Q: What are the two sequences?

A: The target is the protein component of ribonuclease P from Clostridiaceae: MKETLRLRDKKVFGRIYKKGSSLANKYLVLFFMKNDLDVNRVGFIASKKVGKSTVRNRARRLMKESFRKFEIQLEKGYDIVIIARKNIVDVSGNDVDKAMKHALKKSKLLK

The starting binder is a nanobody, numbered sequentially along its chain: QVQLVESGGGSVQPGESLRLSCQASGRSFDDLSMAWYRQAPGKQRELVARIYEFGLPIYGDSAWGRFTISRDNTRNTVYLQMTSLNVEDTAVYYCNGRFYDEDDPGKLYDYWGRGTQVTVSS

The two are predicted to dock like this:
Amino acid sequence: MKETLRLRDKKVFGRIYKKGSSLANKYLVLFFMKNDLDVNRVGFIASKKVGKSTVRNRARRLMKESFRKFEIQLEKGYDIVIIARKNIVDVSGNDVDKAMKHALKKSKLLK
Amino acid sequence: QVQLVESGGGSVQPGESLRLSCQASGRSFDDLSMAWYRQAPGKQRELVARIYEFGLPIYGDSAWGRFTISRDNTRNTVYLQMTSLNVEDTAVYYCNGRFYDEDDPGKLYDYWGRGTQVTVSS
């Protein structure tokens, strides 16, 4: 299947942060960079600034669930890292969906 | 509601270093995305570096490898350490603080300092 793969490699994260493109909104920061593959790879990050481990796990889950809703509409061949901002802990999945769509559309990752 | 005051500019020779500082006053510095921009004569203002509240820096093309952005939330201050300066780095450097709208997550607001001059000449 041509589904999005998970990124967990810290070296790849660092490269994307340094050389990739980024876009931010109130709830998340989206970093992206063209890869040499025919699939997308995605990582979800919540730092200690978001909260304790249960709060961070919820933030990652909200972003992951939201991202899946747009996956079929995505351009292929990108490494993507999505970082939760502190304010994400206060909002619903619907608010995260709006922020996710905004970031993906403005980054031209949506077809 | 946020005021930004830059300092540390001046004249230096090529190859030298400078450290810019920007002190913020007003509201929650910890919630701001902070950045340095610059504008050389006859050119558009460009991003030099940004640092998010969670500490991650990003750099514009002109700054990569030579400049380091950092923030000290206890002093409400953002810094730009510039090394290996050359004549093309001559510009006014502006501190920026960025908020996002409460009701529209894609809408942003920028606060700007007045700028500090950096001049690199032999």

Q: Where do they meet?

A: The binder's CDR2 loop covers target strand residues Ala24, Val29, Phe31 and Ile83 and reaches Tyr17, Lys49 and Arg85. CDR3 lies along target residues Ala24 to Tyr27, and framework Trp64 rests on target Lys18. All structures and outcomes here are computed, not measured.

Q: The first trial gives the binder tyrosine in place of Asp31, tyrosine in place of Glu53 and arginine in place of Tyr100. Asp31 grazes target Lys86, Glu53 forms a salt bridge with target Arg85, and Tyr100 lies against target Ala24, Asn25, Lys26 and Arg85. What happens?

A: The variant is a far poorer predicted binder, with no reliable placement. Removing two acids and adding arginine probably suits this basic surface badly, though no swap is isolated.

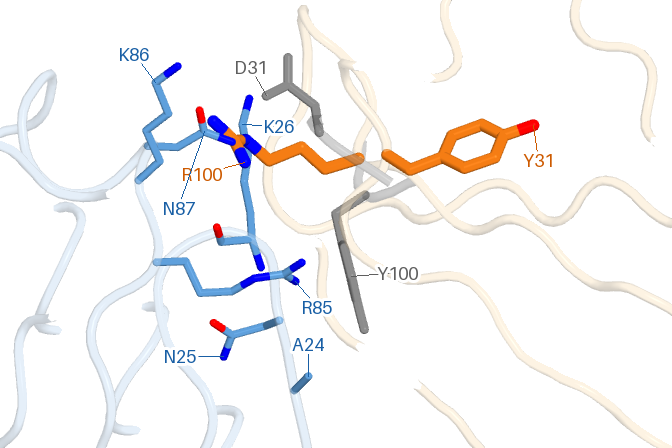
Arginine in place of Tyr100 and tyrosine in place of Asp31, overlaid on the parent pose near target Lys26, Arg85 and Lys86, with old side chains gray, new ones orange and target residues blue. The close-ups each come from a single predicted structure, whose polar contacts are dashed; the description keeps to bonds found in a majority of the models.

Q: What about methionine in place of Glu53, serine in place of Tyr100 and tyrosine in place of Asp101, which only brushes target Lys26?

A: The predicted effect is strongly negative, and the pose becomes uncertain. Methionine cannot form the salt bridge and serine offers little of the ring's surface, so either loss could contribute.

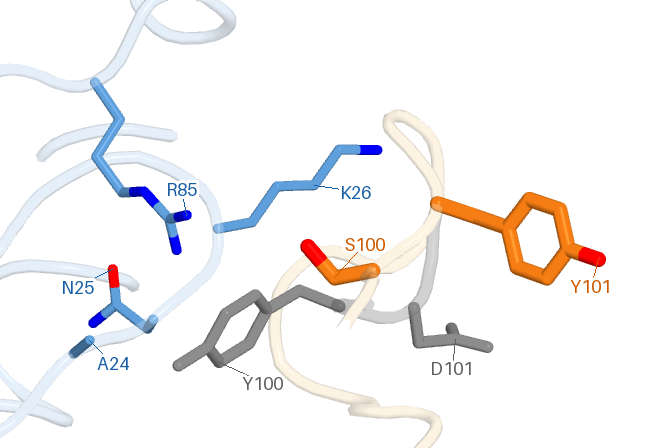
Serine in place of Tyr100 and tyrosine in place of Asp101, overlaid on the parent pose near target Ala24, Asn25, Lys26 and Arg85.

Q: And aspartate in place of Glu53, the partner of target Arg85, on its own?

A: That is predicted to impair binding. The salt bridge survives, and a backbone hydrogen bond to target Lys49 appears. Binder Tyr52 gains a hydrogen bond to target Ser22 and binder Pro105 meets target Lys98, but binder Phe54 leaves Lys49. The shorter acid may shift the loop, though the contacts don't clearly explain the decline.

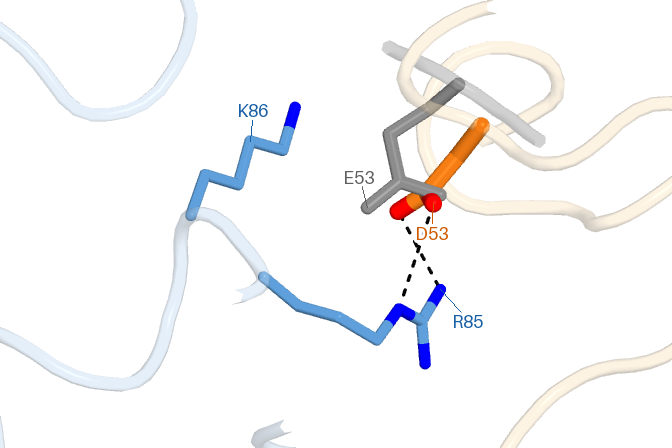
Aspartate in place of Glu53, with target Arg85 and Lys86.

Q: Next come lysine in place of Ser33, histidine in place of Tyr52 and histidine in place of Tyr100. Ser33 grazes target Arg85, and Tyr52 covers target Ala24 and Val29.

A: Together they are predicted to impair binding severely, leaving no trustworthy pose. Lysine may repel Arg85, and both histidines offer less nonpolar surface than the tyrosines.

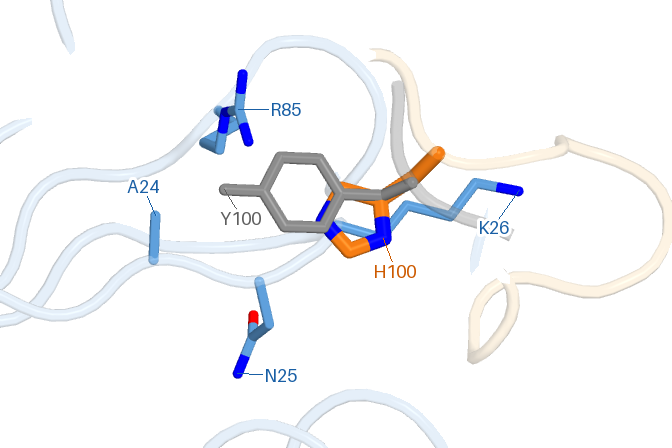
Histidine in place of Tyr100, overlaid on the parent pose near target Ala24, Asn25, Lys26 and Arg85.

Q: Binder Pro105 touches target Tyr27 and shares a backbone hydrogen bond with target Lys26. How does histidine in place of Pro105 fare?

A: It makes a much poorer predicted binder that cannot be placed with confidence. A polar ring may be a poor match for a spot that favors nonpolar contact.

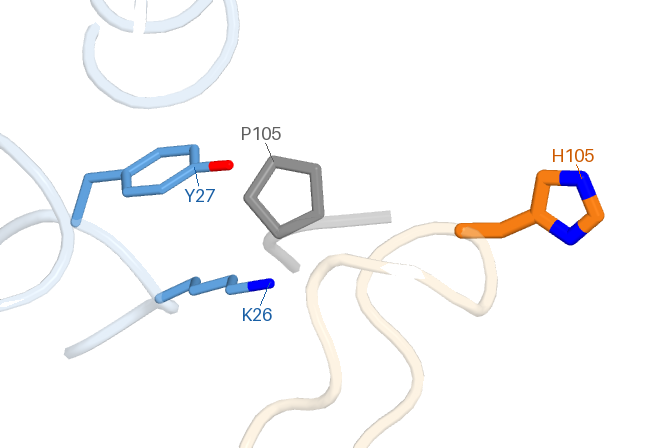
Histidine in place of Pro105, overlaid on the parent pose near target Lys26 and Tyr27.

Q: What of arginine in place of Tyr52, the ring over target Ala24 and Val29?

A: The predicted effect is sharply negative, with no dependable pose. Those small hydrophobic residues presumably make poor neighbors for a charge, especially on an already basic target.

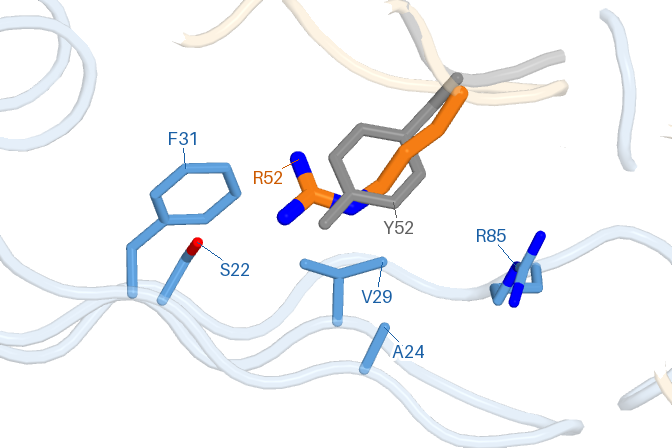
Arginine in place of Tyr52, overlaid on the parent pose near target Ala24, Val29, Phe31 and Arg85.

Q: Another trial combines isoleucine in place of Tyr52, phenylalanine in place of Leu56 and aspartate in place of Glu102. Leu56 sits against target Tyr17 and Phe31, while Glu102 skims target Lys26 and Tyr27.

A: This is a far poorer predicted binder, and its position is unresolved. The CDR2 swaps stay hydrophobic, which suggests that shape matters too, but their effects cannot be separated.

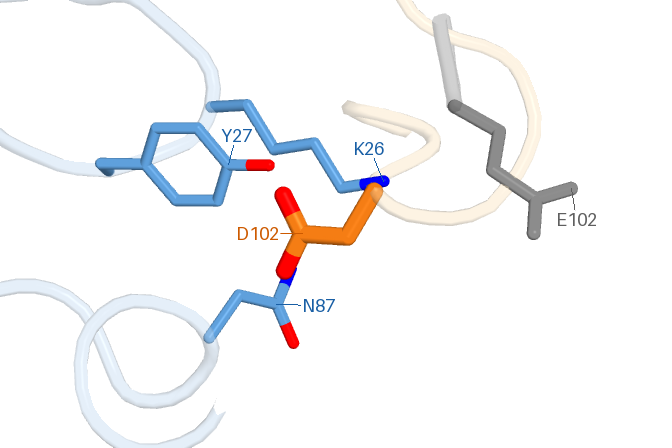
Aspartate in place of Glu102, overlaid on the parent pose near target Lys26, Tyr27 and Asn87.

Q: What does phenylalanine in place of Ser33 do, at the fringe of target Arg85?

A: It is predicted to impair binding greatly, and no convincing complex emerges. The ring may be too bulky for the space.

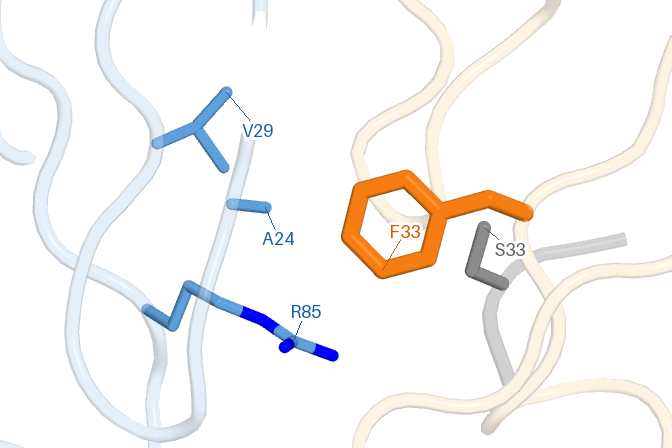
Phenylalanine in place of Ser33, with target Ala24, Val29 and Arg85.

Q: And threonine in place of Ser28, a CDR1 residue with no steady target contact?

A: Predicted binding is essentially unchanged, so the parent sequence stays. Threonine makes no steady contact either, although binder Asp30 gains a salt bridge with target Lys49.

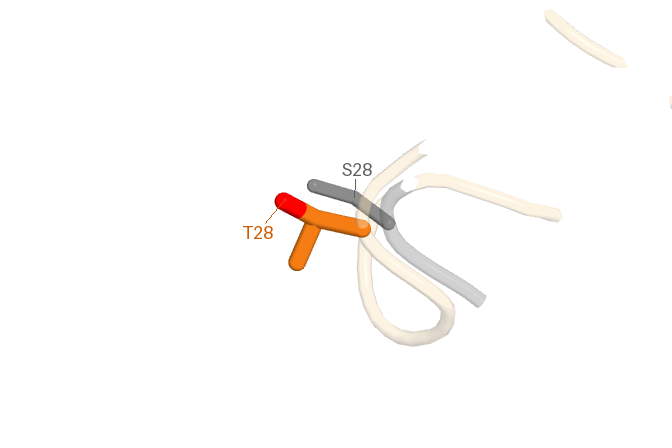
Threonine in place of Ser28, with no target residue close enough to draw.

Q: How about isoleucine in place of Ser33, again beside target Arg85?

A: That is a better predicted binder and becomes the parent sequence. Ile33 packs against Arg85, as does binder Glu53, which also hydrogen bonds to the backbone of target Lys86. Binder Asp30 pairs with target Lys49, while binder Tyr100 loses Arg85. A compact branched side chain probably fits along the arginine's nonpolar stem where phenylalanine cannot.

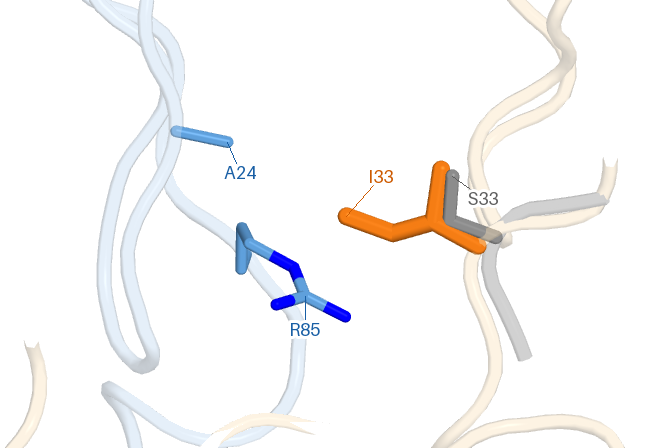
Isoleucine in place of Ser33, with target Ala24 and Arg85.

Q: Now take aspartate in place of Glu53, alanine in place of Arg98 and phenylalanine in place of Pro105. Glu53 engages target Lys49, Arg85 and Lys86, Arg98 has no steady contact, and Pro105 meets target Lys26, Tyr27 and Ala99.

A: The predicted effect is positive, and all three swaps join the parent sequence. Binder Phe105 keeps the backbone hydrogen bond and spreads across target Asn25, Lys26, Tyr27, Lys98, Ala99 and His102. Binder Asp53 retains only the Arg85 salt bridge, and binder Ala98 has no steady contact.

Elsewhere, binder Tyr52 reaches target Phe31, binder Ile58 reaches target Tyr17, and binder Glu102 makes a backbone hydrogen bond to target Lys26, while binder Asp30 loses its salt bridge. The broad nonpolar ring is a plausible cause, since Asp53 alone was unfavorable earlier, but removing arginine's charge could also help.

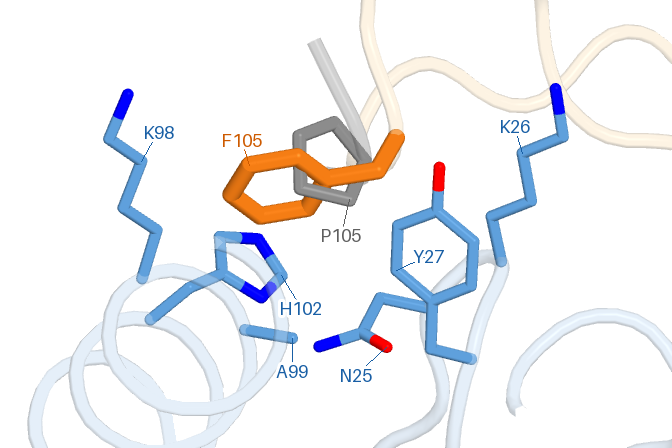
Phenylalanine in place of Pro105, with target Asn25, Lys26, Tyr27, Lys98, Ala99 and His102.

Q: What follows from alanine in place of Pro57, aspartate in place of Glu102 and histidine in place of Tyr109? Of these, only Glu102 has a steady contact, its backbone hydrogen bond to target Lys26.

A: The set is predicted to improve binding and is carried forward. Binder Asp102 keeps that bond, the other two still lack steady contacts, and binder Ile58 loses target Tyr17. The contacts don't account for the gain.

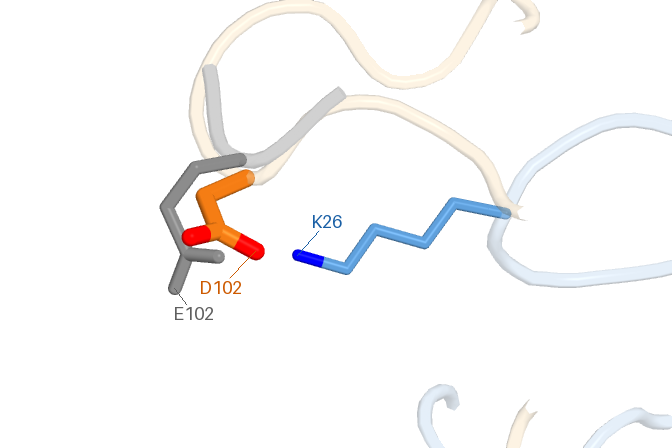
Aspartate in place of Glu102, with target Lys26.

Q: Consider leucine in place of Ile33, arginine in place of Tyr100 and arginine in place of Gly106. Ile33 rests on target Arg85. Tyr100 lines target Ala24 to Lys26 and hydrogen bonds to Ala24's backbone. Gly106 grazes target Asn25 and His102.

A: The result is a much poorer predicted binder with no settled pose. Two added positive charges near a basic surface are likely culprits, and leucine's own effect is unknown.

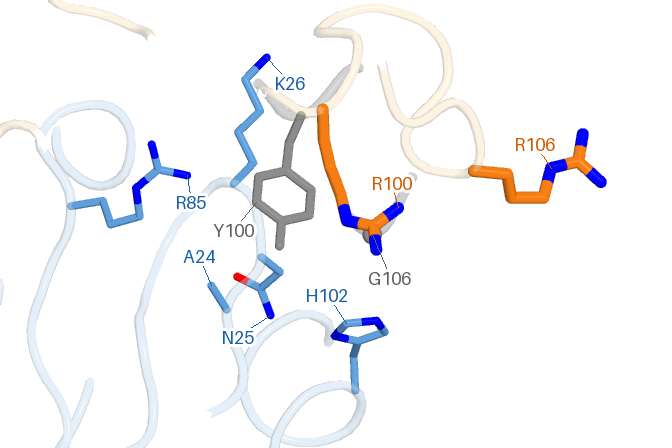
Arginine in place of Tyr100 and of Gly106, overlaid on the parent pose near target Asn25, Lys26, Arg85 and His102.

Q: What about phenylalanine in place of Tyr52, aspartate in place of Leu56 and leucine in place of Ile58? All three touch target Phe31, with Tyr52 also on target Val29 and Leu56 on target Tyr17.

A: The predicted effect is heavily negative, and the placement is unreliable. Aspartate against aromatic rings seems the likeliest problem, though the milder swaps may contribute.

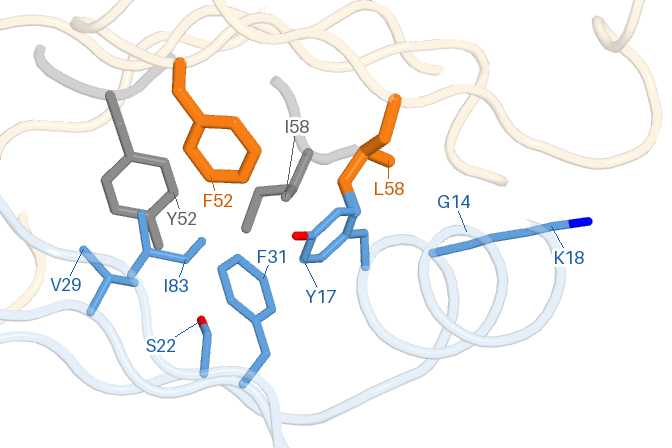
Phenylalanine in place of Tyr52 and leucine in place of Ile58, with target Tyr17, Lys18, Val29 and Phe31.

Q: And lysine in place of Asp53, valine in place of Ile58 and leucine in place of Gly106? These positions face target Arg85, Phe31 and the edge of Asn25 and His102, respectively.

A: They are predicted to impair binding badly, with no credible pose. Lysine would turn the salt bridge into repulsion, and leucine might crowd the target, but neither is tested alone.

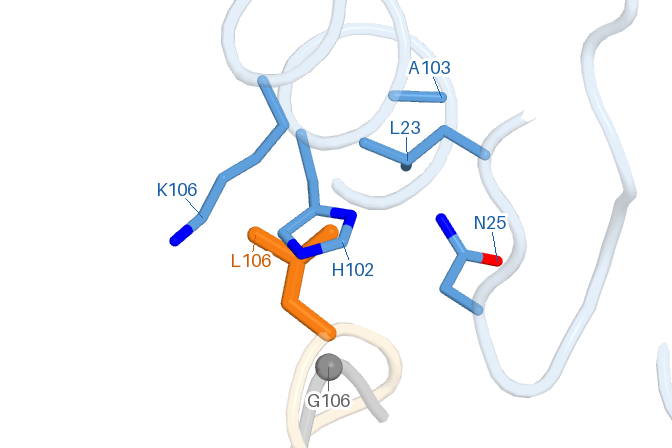
Leucine in place of Gly106, overlaid on the parent pose near target Leu23, Asn25, His102 and Lys106.

Q: Suppose the binder has tyrosine in place of Asp31, asparagine in place of Ile33 and asparagine in place of Asp101. Asp31 brushes target Arg85, Ile33 packs against it, and Asp101 skims target Lys26.

A: This is a far poorer predicted binder, despite new contacts. Binder Tyr31 meets target Lys86 and Asn87 and makes a backbone hydrogen bond to Arg85. Binder Asn33 also bonds to Arg85, and binder Asn101 pairs backbones with target Ala24. However, binder Tyr100 loses Ala24, and binder Asp102 loses its bond to Lys26. The new bonds apparently don't repay these losses and the removal of two acids.

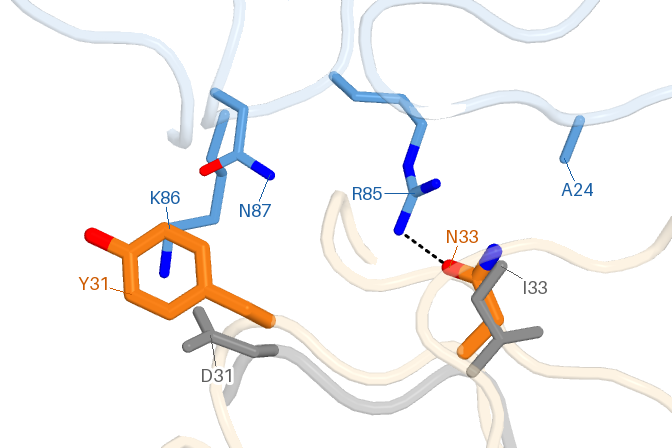
Tyrosine in place of Asp31 and asparagine in place of Ile33, with target Ala24, Arg85, Lys86 and Asn87.

Q: Which design is best overall?

A: The parent sequence carrying Ile33, Asp53, Ala57, Ala98, Asp102, Phe105 and His109. It is a far better predicted binder than the start, with a confidently modelled interface: QVQLVESGGGSVQPGESLRLSCQASGRSFDDLIMAWYRQAPGKQRELVARIYDFGLAIYGDSAWGRFTISRDNTRNTVYLQMTSLNVEDTAVYYCNGAFYDDDDFGKLHDYWGRGTQVTVSS

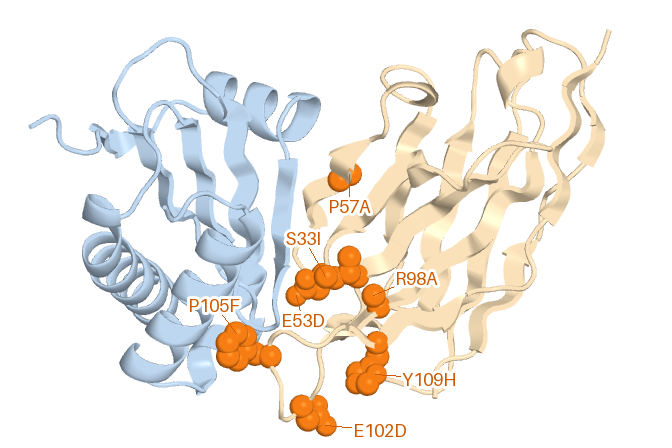
The whole final complex, with the target pale blue, the binder pale orange and side chains that differ from the start as orange spheres.

Q: What does this target want from a binder?

A: The predictions favor hydrophobic cover for the target's Tyr17, Val29, Phe31 and Ile83, supplied by binder Tyr52, Phe54, Leu56 and Ile58, with Trp64 on target Lys18. At target Arg85, they favor an acid at binder position 53 and compact, branched isoleucine at 33. In CDR3, they favor Tyr100 along target Ala24 to Lys26, backbone hydrogen bonds from positions 102 and 105 to target Lys26, and phenylalanine at 105 reaching the target helix at Lys98, Ala99 and His102.

Single swaps argue against phenylalanine at binder position 33, arginine at 52 and histidine at 105. Combined swaps suggest, less firmly, avoiding added positive charge, a charge at 56, and the loss of Tyr100 or the acid at 53.